# Designing a minibinder for a BlaI/MecI/CopY family regulator

The target is a BlaI/MecI/CopY family transcriptional regulator from Bacillota.

Target sequence: MAKHIVLSDGEWKLMKLLWENHPMTLGDMVEAMQDDTAWSKGTIFTMLRRMSTKGVIRMDDSGKYQQYYPVLQKEEAEQAETRSFLERVYDGSVGMMLSAMAHECKLSKSEIDELYEIIREAREEEK

Starting binder: DDAAAFAGFLRYLSIMYGDDVVALVTAGDDDDDDGDEATTERSRRLLRKYAILHFRRVVKVLRNQ

Structure prediction before any mutation:
């Protein structure tokens, strides 16, 4: 269940803090977030509770302050986001993704050919 | 459409690599070119780098299906 959870934008920000520095108290997380969002302490607490219920973090209640730890691995979250992105935006089509990037990024023919080569190399590694 | 798909890609880059990366890869895409071709060249190189990383991640996800 937690293996395929796609995080909201706000949850991503909190998870990144915890992957880089854990444990953190609620106060630590409020301080770290103050330049990035206008979220109140209560909002962050509500998010942490929901994230704990979802199993992406855990809370240690053994000391003076509650301390939060990541449970979802960064690599797992990245894989889930990559899958979600491909399915939502490109309907699972690498060709659509390449076409969109070629159009919007004004990539040259050689740049497009290089991206296509990545797909071919991946197929050969699979064998 | 292509514009919406590209906006989604930029959001993905922001999530994966940070807003600083998005700022760098989009610095030279404005059609109000200031004549700074070095900035445009760097932005295109960076966008290609992250596009390559993104394609490699997509392939890895598809293989693990």
């Amino acid at each position: 269940m937690a293996k395929h959870i796609v995080l909201s934008d706000g949850e991503w920000k909190l998870m990144k803090l915890l992957w880089e520095n854990h444990p953190m108290t609620l106060g630590d997380m409020v301080e770290a977030m103050q330049d990035d969002t206008a979220w109140s302490k209560g909002t962050i607490f509500t998010m942490l509770r929901r994230m704990s219920t979802k199993g992406v973090i855990r809370m240690d209640d053994s000391g003076k302050y509650q301390q939060y730890y990541p449970v979802l691995q960064k690599e797992e979250a990245e894989q889930a986001e990559t899958r979600s992105f491909l399915e939502r935006v490109y309907d699972g089509s690498v060709g659509m993704m390449l076409s969109a990037m070629a159009h919007e990024c004004k990539l040259s023919k050689s740049e497009i050919d290089e991206l296509y080569e990545i797909i071919r190399e991946a197929r050969e590694e699979e064998k | 459409d292509d514009a919406a798909a590209f906006a989604g890609f930029l959001r993905y880059l922001s999530i994966m690599y940070g807003d600083d990366v998005v700022a760098l890869v989009t610095a030279g895409d404005d059609d109000d070119d200031d004549g700074d071709e070095a900035t445009t060249e760097r932005s295109r190189r960076l966008l290609r780098k992250y596009a390559i990383l993104h394609f490699r991640r997509v392939v890895k996800v598809l293989r693990n299906q």

All structures and binding effects here are computed predictions, not experimental findings.

## Position 5 and the hydrophobic patch facing position 55

The short version for mutant 1, with binder edits Ala5Leu, Arg44Glu and Phe55Ala: likely little change in binding. In helix 3, Ala55 gives up most of the ring's contact with target Met97, Leu98, Met101, Leu115, Ile118 and Ile119, and Glu44 loses a hydrogen bond to the backbone of target Lys106. In helix 1, Leu5 settles against target Val89, Tyr90, Met96 and Ala100. Gains may offset losses, and the starting design remains the parent.

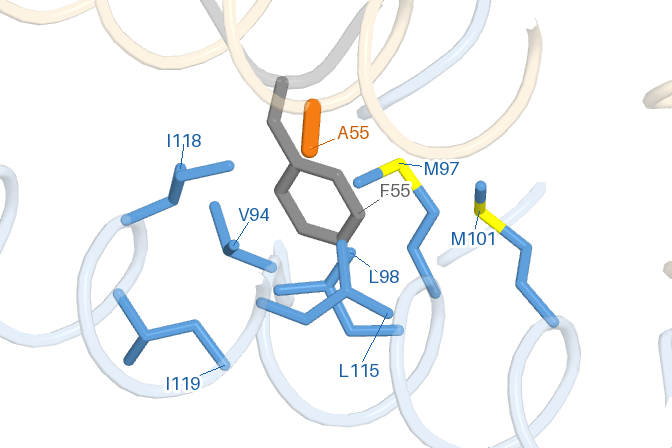
Phe55Ala near target Met97, Leu115 and Ile118, with the old side chain gray, the new one orange and target residues blue. In every panel, a dashed line is a polar contact in that particular model; the text counts only contacts that most of the models share.

Introducing Ala5Arg alone (mutant 2) is predicted to raise affinity. Alanine only grazes target Val89 and Tyr90, whereas arginine rests against Val89. Its long aliphatic stem probably covers surface that a methyl group hardly reaches. This mutant becomes the parent.

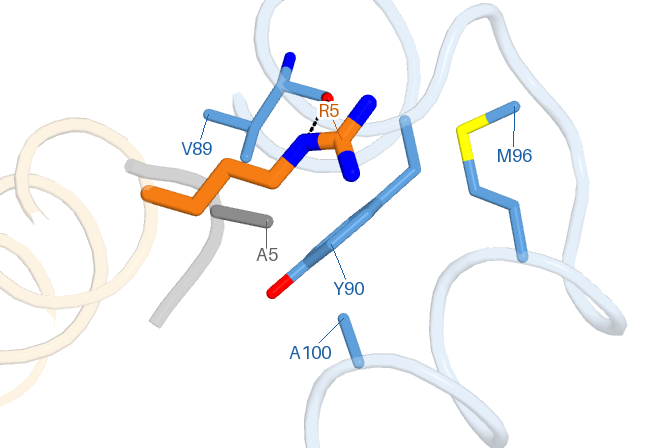
Ala5Arg beside target Val89, Tyr90, Met96 and Ala100.

The model suggests that Phe55Asn (mutant 3) leaves affinity lower than before. Asparagine contacts target Leu115 and hydrogen-bonds to its backbone, but abandons the rest of the hydrophobic patch, and binder Arg56 loses its salt bridge to target Glu114. A polar amide probably sheds water here with too little in return. The edit is dropped.

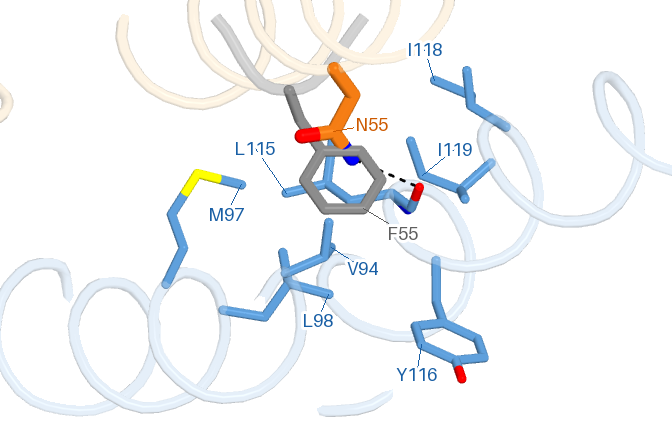
Phe55Asn among target Met97, Leu98, Leu115 and Ile118.

Tyr12Phe, Leu46Thr and Phe55Val on the binder (mutant 4): predicted binding up against the parent. Phe12 loses the hydroxyl's hydrogen bond to target Thr82 but still lies against Glu81, Thr82 and Phe85. Neither residue at position 46 steadily touches the target. Val55 keeps nonpolar contact with target Leu115, Ile118 and Ile119, while binder Phe9 gains target Met101. A ring at 55 thus seems dispensable, though no edit can be credited alone. All three carry forward.

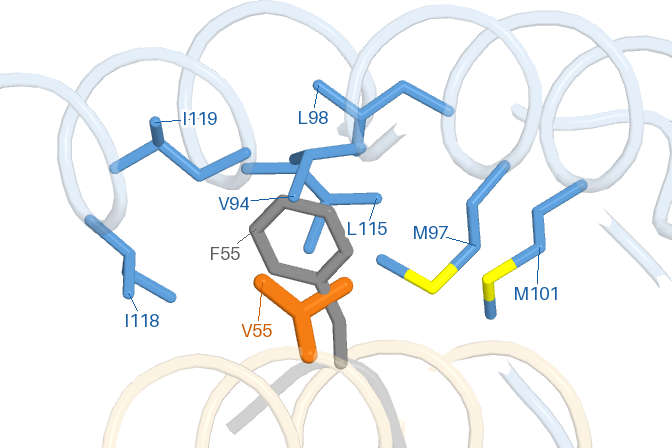
Phe55Val facing target Leu115, Ile118 and Ile119.

## Around target Met101 and Glu78

The short version for Phe6Arg, Met16Leu and His54Ala (mutant 5): likely much better binding. Arg6 gives up the ring's contact with target Glu104, Leu16 keeps methionine's contacts with target Glu78 and Glu81, and Ala54 withdraws from target Phe85 and Met97. Those changes do not explain the gain. Elsewhere, binder Arg5 forms a salt bridge with target Glu104, and binder Ala51 and Val55 reach target Met101 and Met97, respectively. Removing bulk may let the helices seat better. This mutant is the new parent.

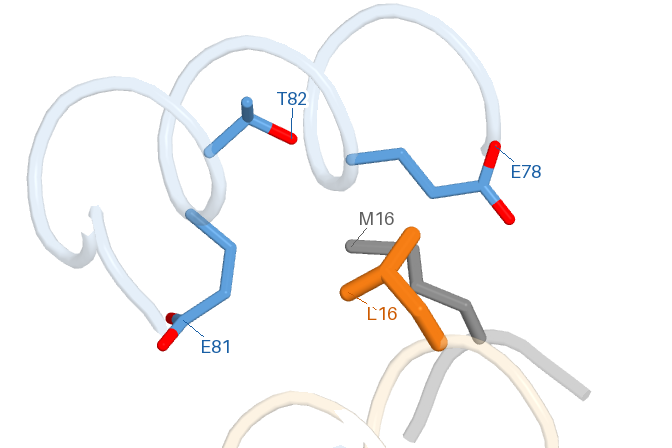
Met16Leu beside target Glu78, Glu81 and Thr82.

## The C-terminal end of helix 3

Introducing Arg57Gln, Leu62Val and Asn64Leu (mutant 6) is expected to keep affinity about the same. Gln57 trades a salt bridge with target Glu78 for a hydrogen bond to Thr82. The shorter Val62 only brushes target Leu86, while Leu64 gains contact with target Gln79. These exchanges may cancel, and the parent stays.

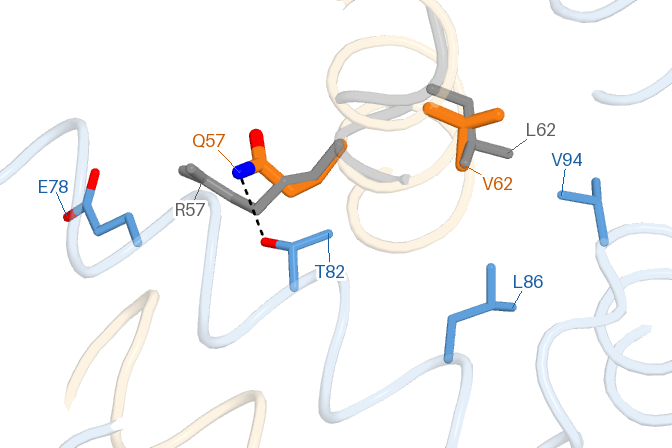
Arg57Gln and Leu62Val with target Glu78, Thr82, Leu86 and Val94.

The model suggests that Arg56Lys, Val59Glu and Arg63Gln (mutant 7) leave affinity roughly where it was. Lys56 loses the salt bridge to target Glu114, and Gln63 replaces the one to target Glu125 with a hydrogen bond. Glu59 keeps contact with target Ile118 and adds Ala122. These ion pairs may contribute little, as is common where water competes for them. None of the edits is kept.

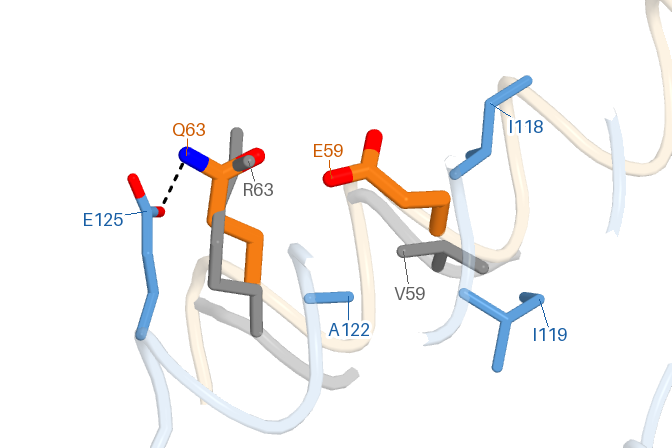
Val59Glu and Arg63Gln near target Ile118, Ala122 and Glu125.

Arg5Gln, Val61Ile and Leu62Val on the binder (mutant 8): predicted binding sharply down against the parent. No reliable complex emerges, so the new contacts are unknown. Leu62Val was tolerated in mutant 6, which shifts suspicion to the other edits. Gln5 cannot form a salt bridge with target Glu104, and Ile61 adds bulk where valine already meets target Gln79, Thr82 and Arg83. The parent stands.

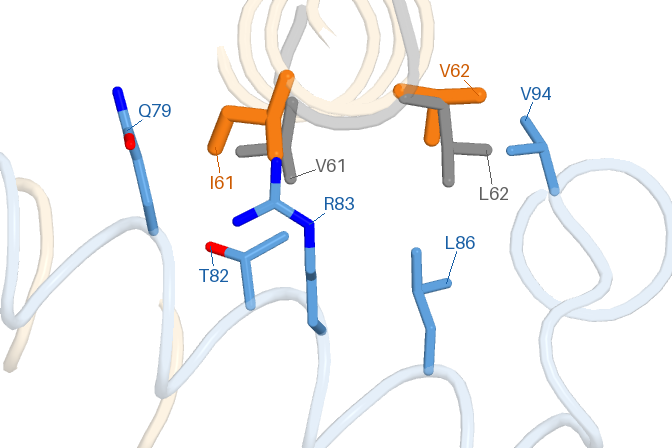
Val61Ile and Leu62Val near target Gln79, Thr82, Arg83 and Leu86.

## The middle of helix 1 and position 51

The short version for Arg11Glu, Leu16Gln and Ala51Arg (mutant 9): likely much worse binding. Glu11 gains a salt bridge to target Arg88, but loses those to Asp9 and Glu81 and puts negative charge near Asp9. Gln16 loses contact with target Glu81. Arg51 pairs with target Glu104, while binder Arg5 loses that partner and binder Phe9 leaves target Met101. Both charge reversal and crowding are plausible causes. The edits are discarded.

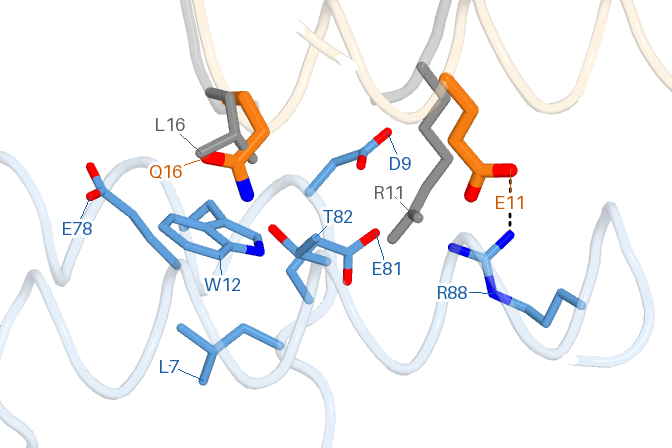
Arg11Glu and Leu16Gln near target Asp9, Glu78, Glu81 and Arg88.

Introducing Phe12Met, Arg48Gln and Ala51Lys (mutant 10) is predicted to lower affinity greatly. Met12 retains target Phe85 but loses Glu81 and Thr82, and Gln48 reduces a salt bridge with target Glu111 to a hydrogen bond. Lys51 reaches target Cys105 and pairs with Glu104. Again, a new salt bridge from position 51 accompanies lost packing elsewhere, hinting that long side chains fit poorly there. The parent is unchanged.

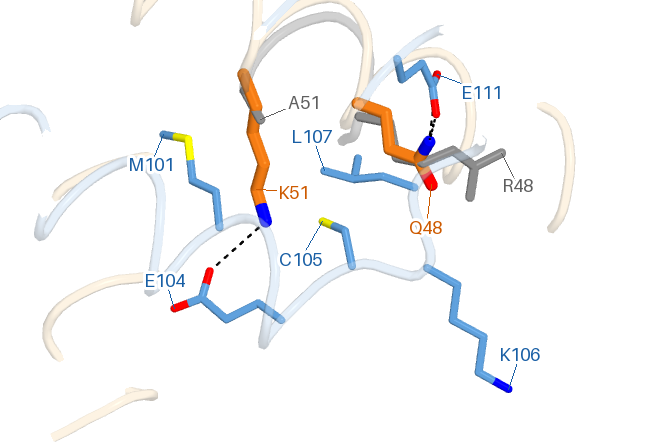
Arg48Gln and Ala51Lys with target Met101, Glu104, Cys105 and Glu111.

## The two ends of the interface

The model suggests that Asp2Ala, Thr40Arg and Arg63Ile (mutant 11) leave affinity higher than before. Ala2 removes a negative charge near target Glu104 and nestles against that residue. Position 40 has no lasting target contact before or after. Ile63 gives up the salt bridge to target Glu125 but lies against both it and Ala122. Less repulsion and more nonpolar contact could each help, and all three edits enter the parent.

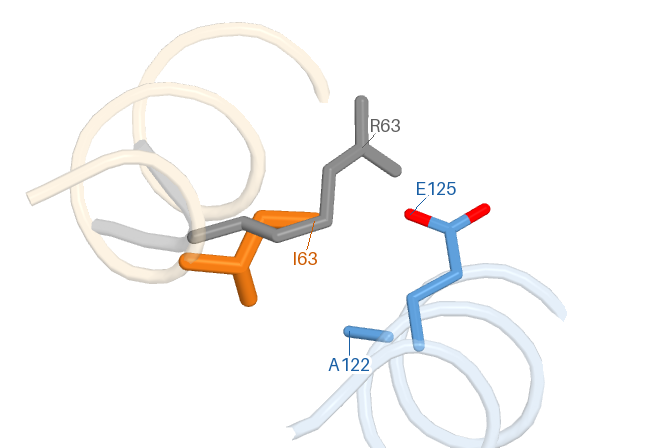
Arg63Ile beside target Ala122 and Glu125.

## The faces of helices 1 and 3

Ala2His, Phe12Val and Arg57Gln on the binder (mutant 12): computed binding far down against the parent. The model cannot place this binder with confidence. Arg57Gln was tolerated in mutant 6, so the likelier causes are a bulkier His2 beside target Glu104, or a Val12 too short to span target Glu81, Thr82 and Phe85. The parent is retained.

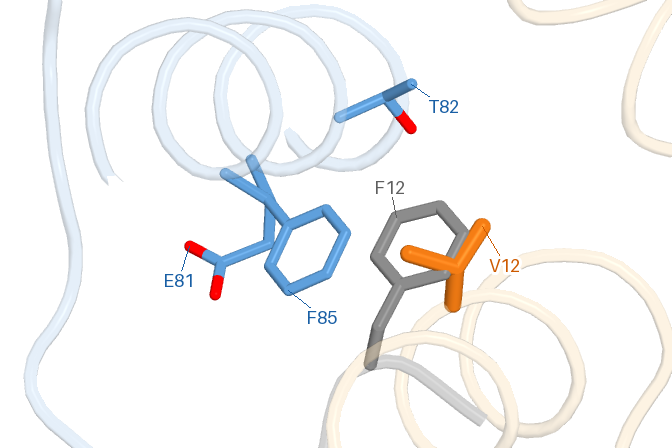
Phe12Val with target Glu81, Thr82 and Phe85.

The short version for Arg5Ala, Val55Phe and Arg57Glu (mutant 13): likely worse binding. Ala5 loses target Tyr90 and Glu104 and hardly reaches Val89, consistent with mutant 2. Glu57 forfeits the salt bridge to target Glu78. Phe55 touches more of the hydrophobic patch than valine does, but binder Phe9 loses target Met101. A wider footprint at one position does not ensure a better design, and these edits are dropped.

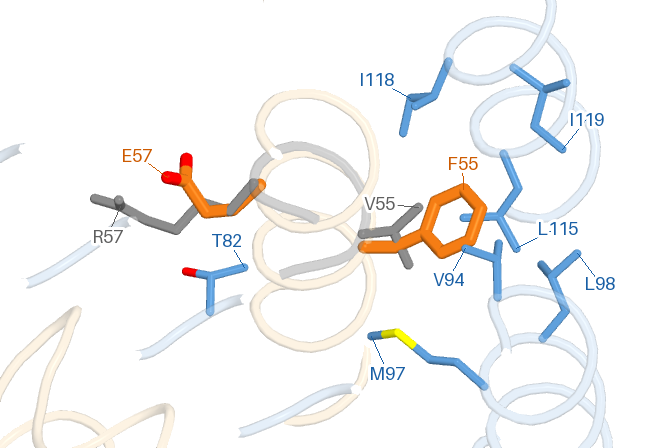
Val55Phe and Arg57Glu near target Thr82, Met97, Leu98 and Leu115.

Introducing Ala2Leu, Arg11Gln and Ile15Val (mutant 14) is expected to lower affinity. Leu2 still touches target Glu104, and Val15 keeps contact with target Trp12 and Glu81 and a backbone hydrogen bond to Lys16. The clearest change is that Gln11 loses the salt bridges to target Asp9 and Glu81. As with mutant 9, this suggests that Arg11 is useful despite the nearby target Arg88. The parent stays.

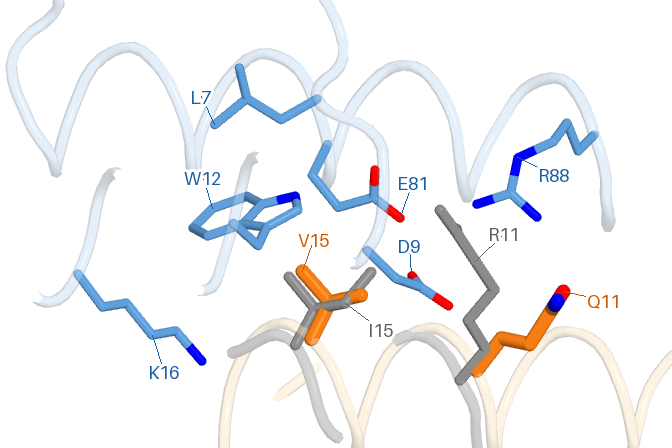
Ile15Val and Arg11Gln near target Asp9, Trp12, Lys16 and Glu81.

The model suggests that Ala51Leu, Ile52Ala and Val58Glu (mutant 15) leave affinity much lower than before. With no dependable docked structure, reasons must come from the parent. Val58 sits against target Thr82, Phe85, Leu86 and Met97, where burying a carboxylate should be costly. Leu51 may crowd target Met101, and Ala52 probably falls short of target Glu111 and Glu114. Nothing carries forward.

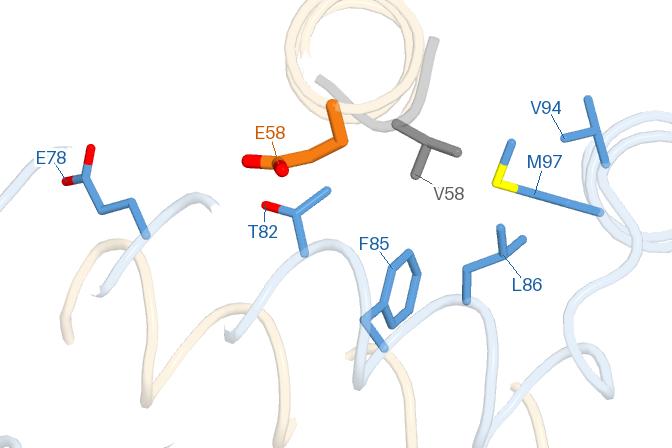
Val58Glu, overlaid on the parent's pose, among target Thr82, Phe85, Leu86 and Met97.

Phe12Ile, Leu16Ala and Leu62Phe on the binder (mutant 16): predicted binding steeply down against the parent. Here too the binder's placement is uncertain. Ile12 and Ala16 shrink side chains that cover target Glu78, Glu81, Thr82 and Phe85, while Phe62 may be too bulky beside target Leu86. The causes cannot be separated, and the edits are set aside.

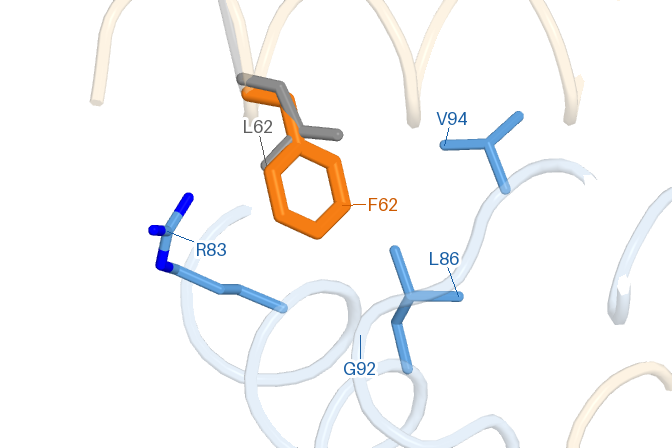
Leu62Phe near target Arg83, Leu86 and Val94.

## What this target wants from a binder

The best design is mutant 11, predicted to bind far better than the start and with a confidently modelled interface. It carries Asp2Ala, Ala5Arg, Phe6Arg, Tyr12Phe, Met16Leu, Thr40Arg, Leu46Thr, His54Ala, Phe55Val and Arg63Ile.

Final binder: DAAARRAGFLRFLSILYGDDVVALVTAGDDDDDDGDEATRERSRRTLRKYAILAVRRVVKVLINQ

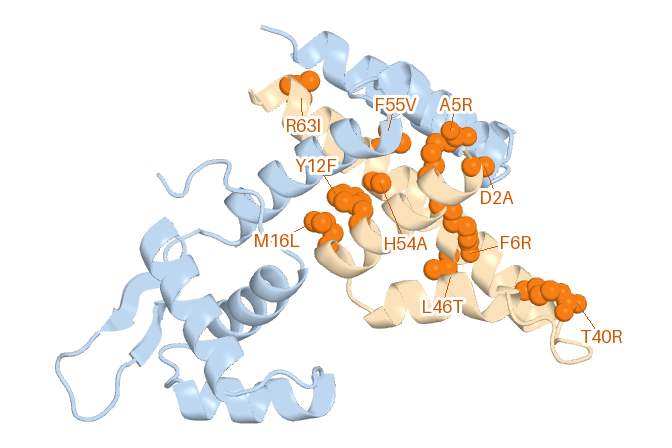
The final complex, with the target pale blue, the binder pale orange and side chains changed from the start as orange spheres.

The predictions favor a nonpolar core in which binder Phe9, Phe12, Val55 and Val58 cover target Phe85, Leu86, Met97, Leu98, Met101, Leu115 and Ile118. They favor an aromatic ring at binder position 12, a modest hydrophobic side chain at 55, and alanine at 51 and 54. Around this core, binder Arg5 reaches target Val89, Tyr90 and Glu104, Arg11 pairs with target Asp9 and Glu81, and Arg48 pairs with target Glu111. The favored designs also have a small neutral residue at binder position 2 and aliphatic ones at 16 and 63, while the salt bridges from 56, 57 and 63 appear replaceable.

The predictions argue against a polar amide at binder position 55, a charge at 58, larger side chains at 51, and losing the ring at 12 or the arginines at 5 and 11. Only Ala5Arg and Phe55Asn are tested alone, so the other preferences are inferences from grouped edits.